# Redesigning a minibinder against acylphosphatase

The target is an acylphosphatase from Bacillaceae.

Target sequence: MRIHGIIHGRVQGVGFRFSAKQYAVKHNLCGWVKNKLDGTVEIEVEGKKSEMDSFLSELKRGFHPAIKVTDMILTPLDKEVGYQEFHIKH

Starting binder sequence: MSQEDKKFSFLVLADFLIDSANLTEEQKKIAEEFVEELGEDIEEGSPENLELILEAAKAMLGGLFPEEFREKVIKILKELANQ

Every structure and binding outcome here comes from computation, not experiment.

## Trial 1

Problem: In the binder's helix 2, D41 touches target G13, hydrogen-bonds to the G15 backbone and pairs with R17. In helix 3, L52 rests against target R10, V14 and A66, while A56 grazes V14, H64 and A66. Does D41E+L52K+A56E improve predicted affinity over the starting design?

Solution: No, predicted affinity is far poorer, and no reliable complex emerges. New charges beside the nonpolar target V14 may be costly, though the replacements cannot be judged separately.

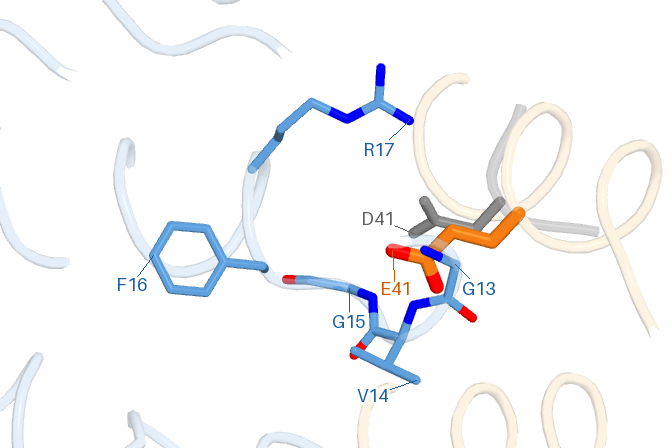
D41E laid onto the earlier pose near target G13 to R17, with the old side chain gray, the new one orange and target residues blue. In every panel, a dashed line is a polar contact in that particular model; a bond that most other predictions lack is treated as absent in the text.

## Trial 2

Problem: Binder E33, in helix 2, touches target F18 and forms a salt bridge with K21. Binder loop residue N49 skims target Q12 to V14, and L52 covers V14. Is E33F+N49D+L52F positive, negative or null for predicted affinity?

Solution: Strongly negative, most likely. The binder has no dependable placement. Losing the salt bridge or crowding position 52 could be responsible.

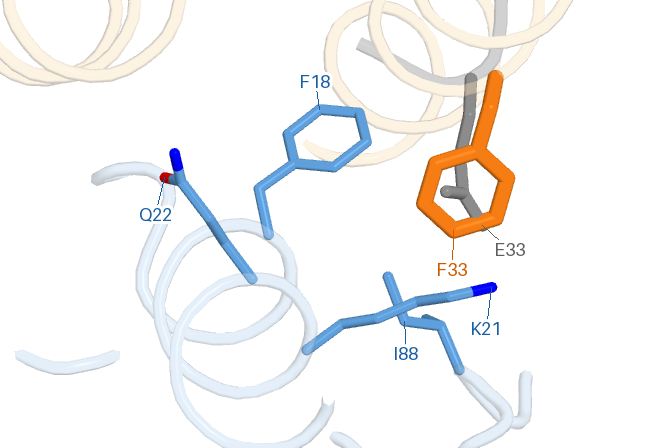
E33F near target F18, K21, Q22 and I88.

## Trial 3

Problem: Binder F34, in helix 2, lies against target F18. What does F34I do to predicted affinity?

Solution: It lowers it sharply, leaving the binding arrangement uncertain. Isoleucine is still hydrophobic, but it branches next to the backbone, which may fit poorly in this helix.

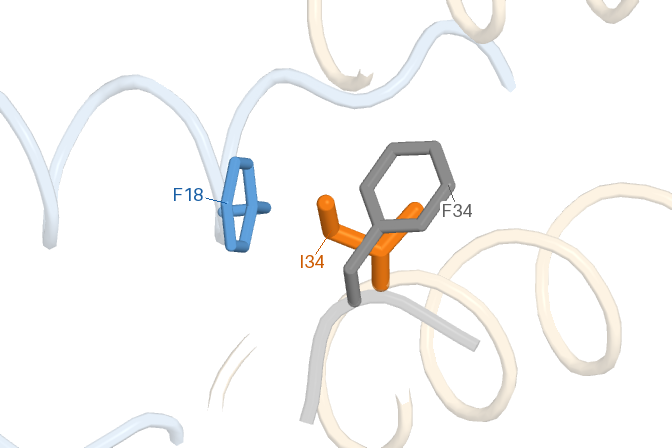
F34I beside target F18.

## Trial 4

Problem: Binder E44, in helix 2, pairs with target R17 and hydrogen-bonds to N35. Binder I53 brushes target G13, and A56 sits lightly against V14, H64 and A66. Does E44D+I53E+A56H beat the running best in predicted affinity?

Solution: No, it is predicted to be far weaker, with no convincing docked structure. Aspartate may fall short of its partners, or the larger histidine may lack room.

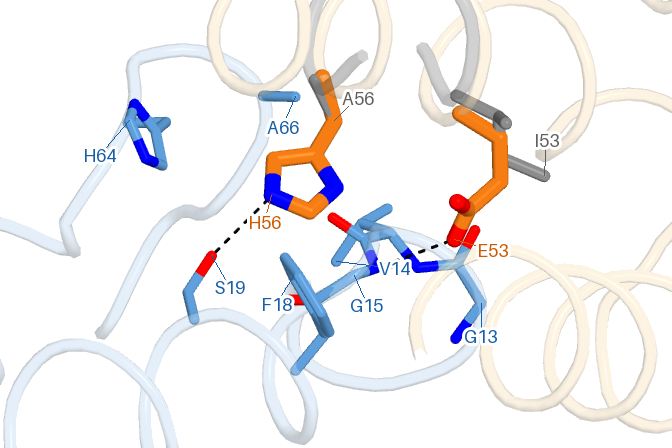
A56H and I53E near target G13 to G15, F18, H64 and A66.

## Trial 5

Problem: Binder S9, in helix 1, and G45, in a loop, have no lasting target contact, while I53 just reaches target G13. How does S9K+G45N+I53V rate for predicted affinity?

Solution: Positive, most likely, and it becomes the running best. N45 hydrogen-bonds to the target G13 backbone, V53 still grazes G13, and K9 makes no steady contact. Binder I30 gains target F18, and E37 pairs with R17 as D41 stops doing so, though E44 loses target N35 and L52 loses V14. The new backbone bond plausibly helps, but is not tested alone.

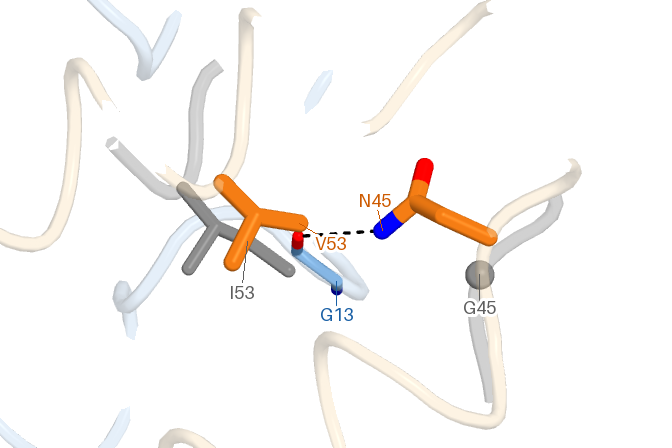
G45N and I53V beside target G13.

## Trial 6

Problem: Binder F34 still leans on target F18. What does F34A do to predicted affinity?

Solution: It raises it, and A34 is carried forward. Alanine still touches target F18. Binder E33 now meets that ring too, and E37 gains target G15 and a hydrogen bond to the R17 backbone, while both leave I88. A small, helix-favoring residue may let helix 2 settle more snugly than either phenylalanine or the branched isoleucine allows.

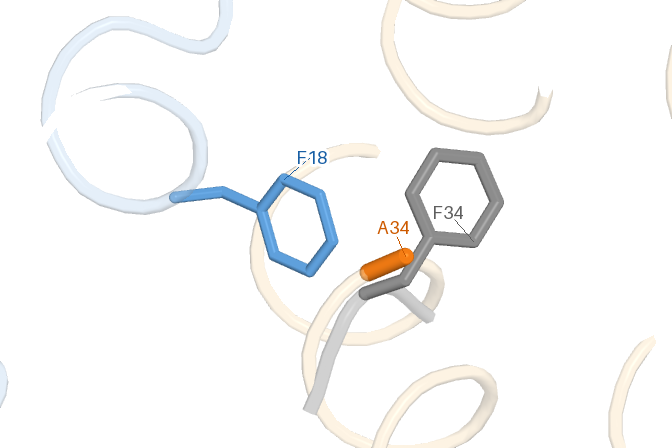
F34A beside target F18.

## Trial 7

Problem: Binder E40, in helix 2, pairs with target R17 and hydrogen-bonds to H90. In helix 3, E55 contacts target P65 and A66, and A59 contacts H64. Does E40D+E55K+A59G give better predicted affinity than the running best?

Solution: No, about equal predicted affinity, so the running best stays. D40 keeps target R17 but loses H90, and G59 hardly reaches H64. K55 retains the loop contacts but brings positive charge near target R10, while binder L64 gains target F18. Gains and losses may cancel.

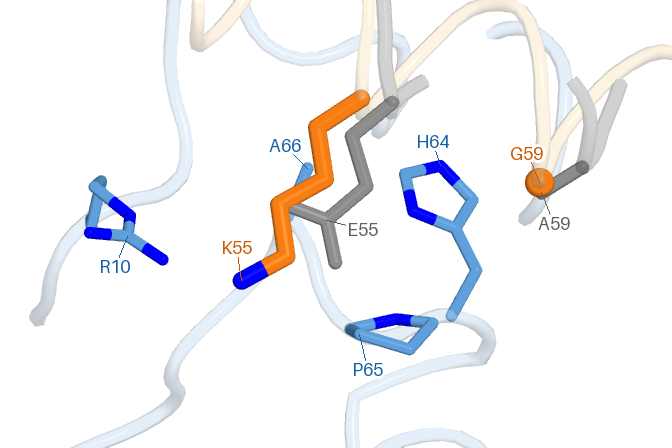
E55K and A59G near target R10, H64, P65 and A66.

## Trial 8

Problem: Binder A34 touches target F18, E40 engages R17 and H90, and D41 sits against G13 and V14 while bonding to the G15 backbone. Is A34F+E40Y+D41F positive, negative or null for predicted affinity?

Solution: Very negative, most likely, and no trustworthy complex forms. The replacements undo the favorable alanine and swap acids for bulky rings, which probably suit neither the target's backbone nor R17.

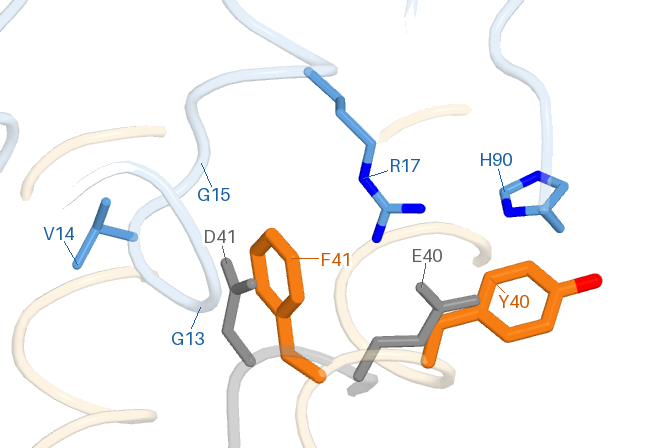
D41F and E40Y near target G13 to G15, R17 and H90.

## Trial 9

Problem: Binder E40 engages target R17 and H90, A59 touches H64, and loop residue G62 has no stable target contact. What does E40D+A59G+G62E do to predicted affinity?

Solution: It raises it, giving a new running best. D40 keeps its bridge to target R17, G59 skims H64, and E62 has no regular partner. Binder L52 gains target A66 as E55 loses it, and L64 gains F18. Compared with trial 7, adding E62 or keeping E55 appears to matter, but the contacts do not show why.

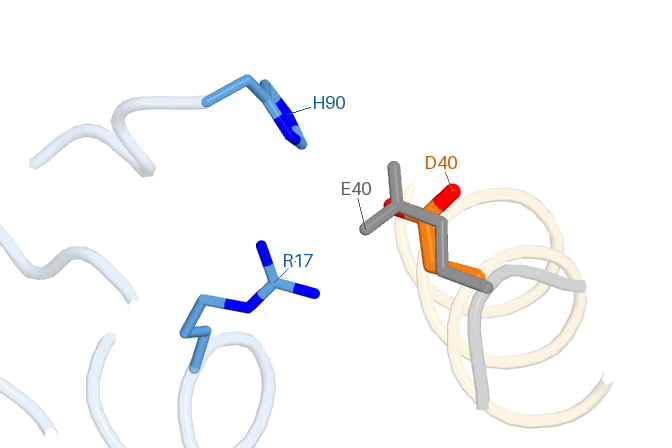
E40D near target R17 and H90.

## Trial 10

Problem: Binder L50, in helix 3, and N82, in helix 4, make no steady target contact, and E55 only brushes target A66. Does L50M+E55K+N82E improve on the running best's predicted affinity?

Solution: Yes, predicted affinity is better, and all three are kept. K55 lies against target P65 and A66 despite the like charge of nearby R10, while M50 and E82 still lack partners. Binder D41 adds a hydrogen bond to the target V14 backbone, and E44 touches G13. Closer packing may outweigh the repulsion, though K55 brought no net gain in trial 7's combination.

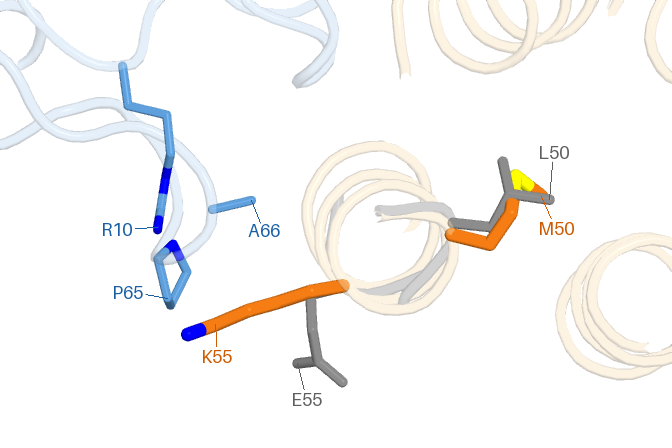
E55K and L50M, with target R10, P65 and A66.

## Trial 11

Problem: Binder E33 meets target F18 and K21, L52 spans R10, V14 and A66, and K55 rests on P65 and A66. How does E33P+L52E+K55P rate for predicted affinity?

Solution: Heavily negative, most likely. E52 forms a salt bridge with target R10 but gives up V14 and A66. P33 loses K21 and barely reaches F18, and P55 only grazes A66. Prolines tend to disrupt helices, and the new charge pair apparently cannot make up for the losses.

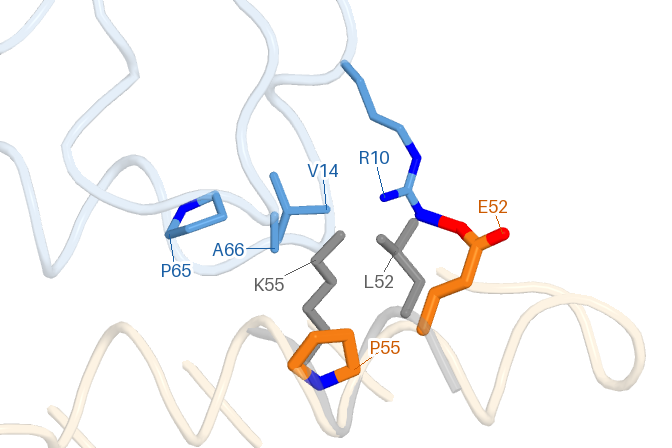
L52E and K55P near target R10, V14, P65 and A66.

## Trial 12

Problem: Binder E37 touches target G15, R17 and F18, engaging both the charge and backbone of R17. K55 contacts target P65 and A66, and M60, in helix 3, contacts G15 and F18. What does E37A+K55E+M60I do to predicted affinity?

Solution: It lowers it greatly. A37 keeps only target F18 and E55 only A66, while I60 retains methionine's partners. Binder D40 also loses its salt bridge. Stripping acidic partners from target R17 is a likely cause.

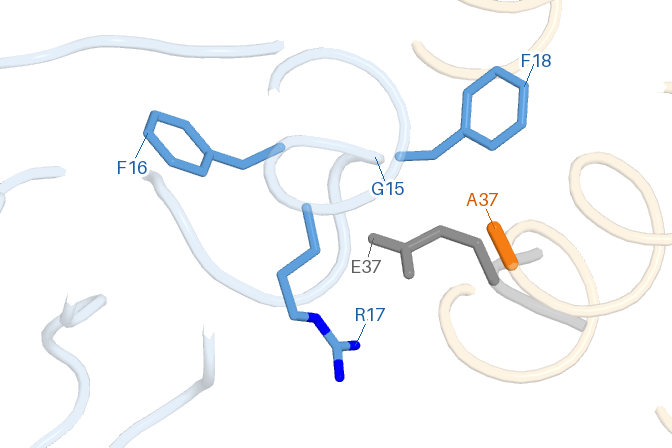
E37A near target G15, F16, R17 and F18.

## Trial 13

Problem: Binder D41 nestles against target G13 and V14 and hydrogen-bonds to the V14 and G15 backbone. Does D41E alone give better predicted affinity than the running best?

Solution: No, far poorer predicted affinity. E41 keeps the bond to target G15 but loses the one to V14. Binder E37 shifts toward target I88 and H90, losing G15 and the R17 backbone. The charge is unchanged, so the extra methylene probably spoils the fit against the loop.

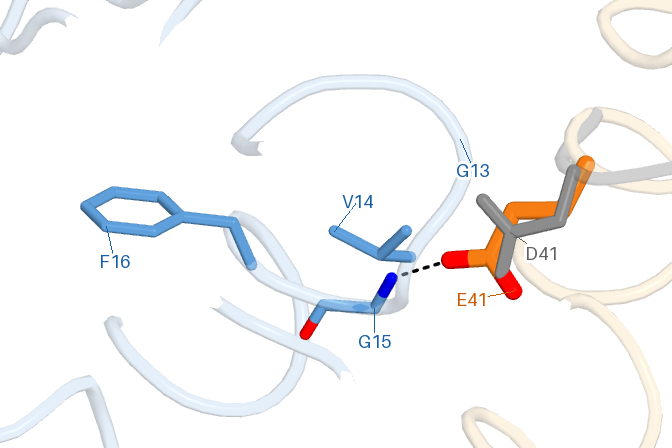
D41E beside target G13, V14, G15 and F16.

## Trial 14

Problem: Binder A56 sits against target V14. Is A56R positive, negative or null for predicted affinity?

Solution: Decidedly negative, most likely, with no credible bound arrangement. A long, charged side chain probably cannot fit where a methyl group meets the target.

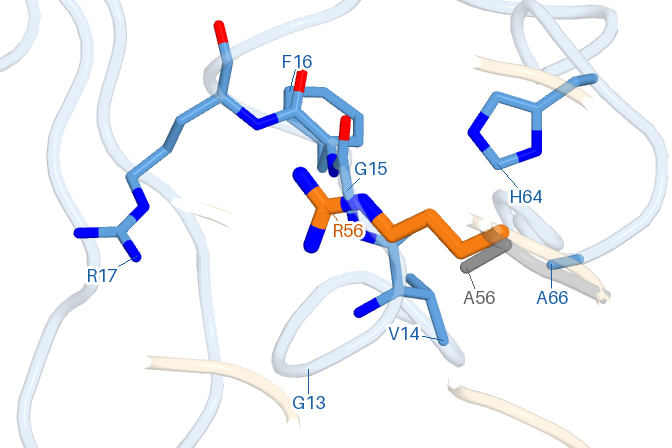
A56R laid onto the earlier pose near target G13 to R17, H64 and A66.

## Trial 15

Problem: Binder E33 touches target F18 and pairs with K21, V53 skims G13, and K55 lies on P65 and A66. What does E33Q+V53T+K55H do to predicted affinity?

Solution: It lowers it substantially. The new residues keep similar packing, but neutral Q33 loses the bridge to target K21. Binder E37 and D41 lose their bonds to the target R17 and V14 backbones, respectively, and D41 takes over D40's bridge to R17. This weakened polar network may explain the drop.

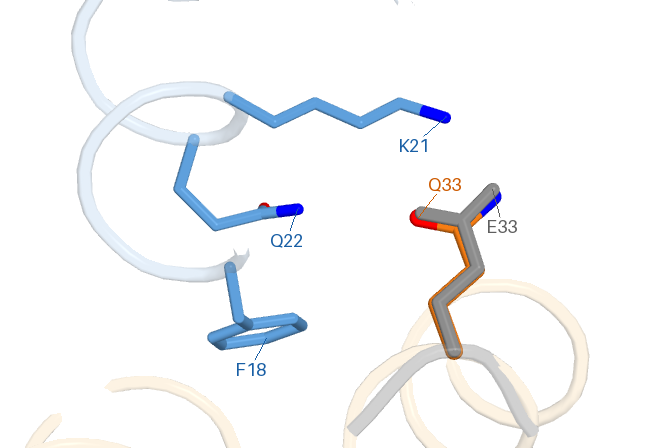
E33Q near target F18, K21 and Q22.

## Trial 16

Problem: Binder D40 pairs with target R17, D41 holds the G13 to G15 loop, and A56 touches V14. Does D40F+D41N+A56V surpass the running best in predicted affinity?

Solution: No, it is predicted to bind much more weakly. None of the new residues keeps a steady target contact, and binder L52 leaves target R10 and V14. Removing the acids while enlarging position 56 may unseat both helices.

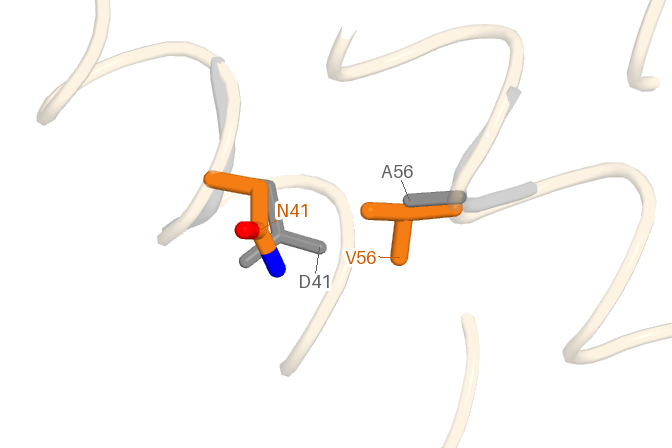
D41N and A56V, with the old binder laid onto the new pose and no target residue close enough to draw.

## Trial 17

Problem: Binder E37 and D40 pair with target R17, while D41 bonds to the V14 and G15 backbone. How does E37Y+D40T+D41I rate for predicted affinity?

Solution: Strongly negative, most likely. The binder adopts a different pose, with none of these positions reliably touching the target. The lost acids probably helped set its orientation.

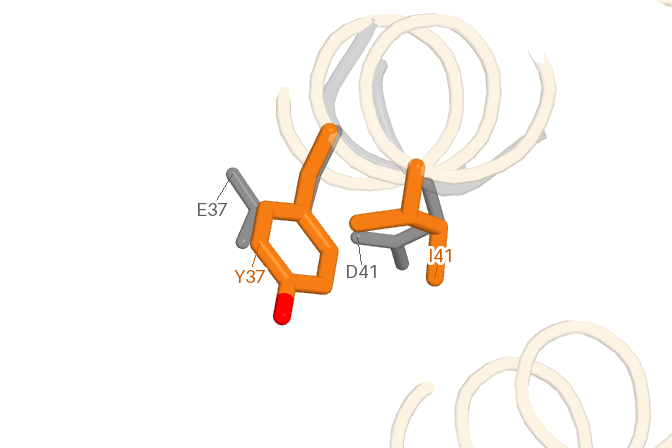
E37Y and D41I, with the old binder laid onto the new pose and no target residue within drawing range.

## Trial 18

Problem: Binder A56 rests on target V14. What does A56Q do to predicted affinity?

Solution: It lowers it steeply, and the complex cannot be placed with confidence. Neutral glutamine fares poorly just as arginine does, suggesting that size matters here even without charge.

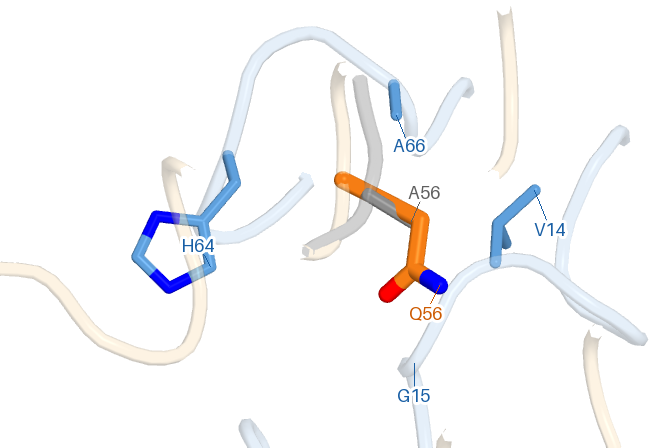
A56Q near target V14, G15, H64 and A66.

## What this target wants

The best design overall comes from trial 10. It has a confidently modelled interface and far better predicted affinity than the start, and carries S9K+F34A+E40D+G45N+L50M+I53V+E55K+A59G+G62E+N82E.

Final binder sequence: MSQEDKKFKFLVLADFLIDSANLTEEQKKIAEEAVEELGDDIEENSPENMELVLKAAKGMLEGLFPEEFREKVIKILKELAEQ

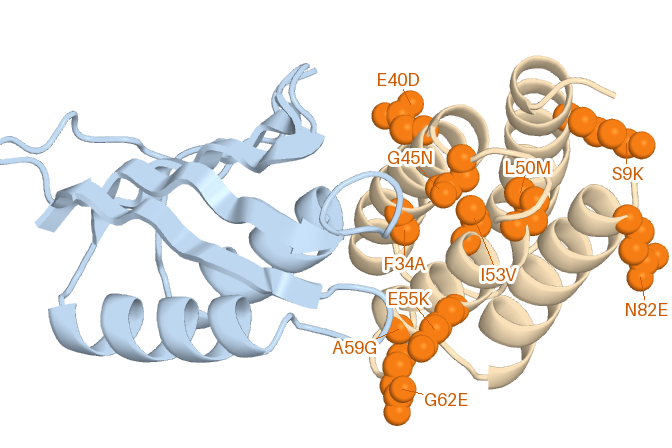
The final complex, with the target pale blue, the binder pale orange and side chains that differ from the start as orange spheres.

The predictions favor an acidic face on binder helix 2. E37, D40 and E44 pair with target R17, and E33 pairs with K21. Position 41 favors aspartate, which bonds to the target V14 and G15 backbone, while N45 bonds to the G13 backbone.

They also favor close nonpolar packing. Binder I30, A34, M60 and L64 gather around target F18. L52 and A56 cover target V14, and K55 lies along P65 and A66. The clearest preferences, each tested singly, are for alanine at 34 and 56 and aspartate at 41. Other assignments rest on modelled contacts and combined replacements.

The predictions argue against enlarging position 56, lengthening D41 or placing isoleucine at 34. Less directly, they discourage removing the acids around target R17 and K21, putting charge or a ring at binder position 52, and introducing prolines into the contacting helices.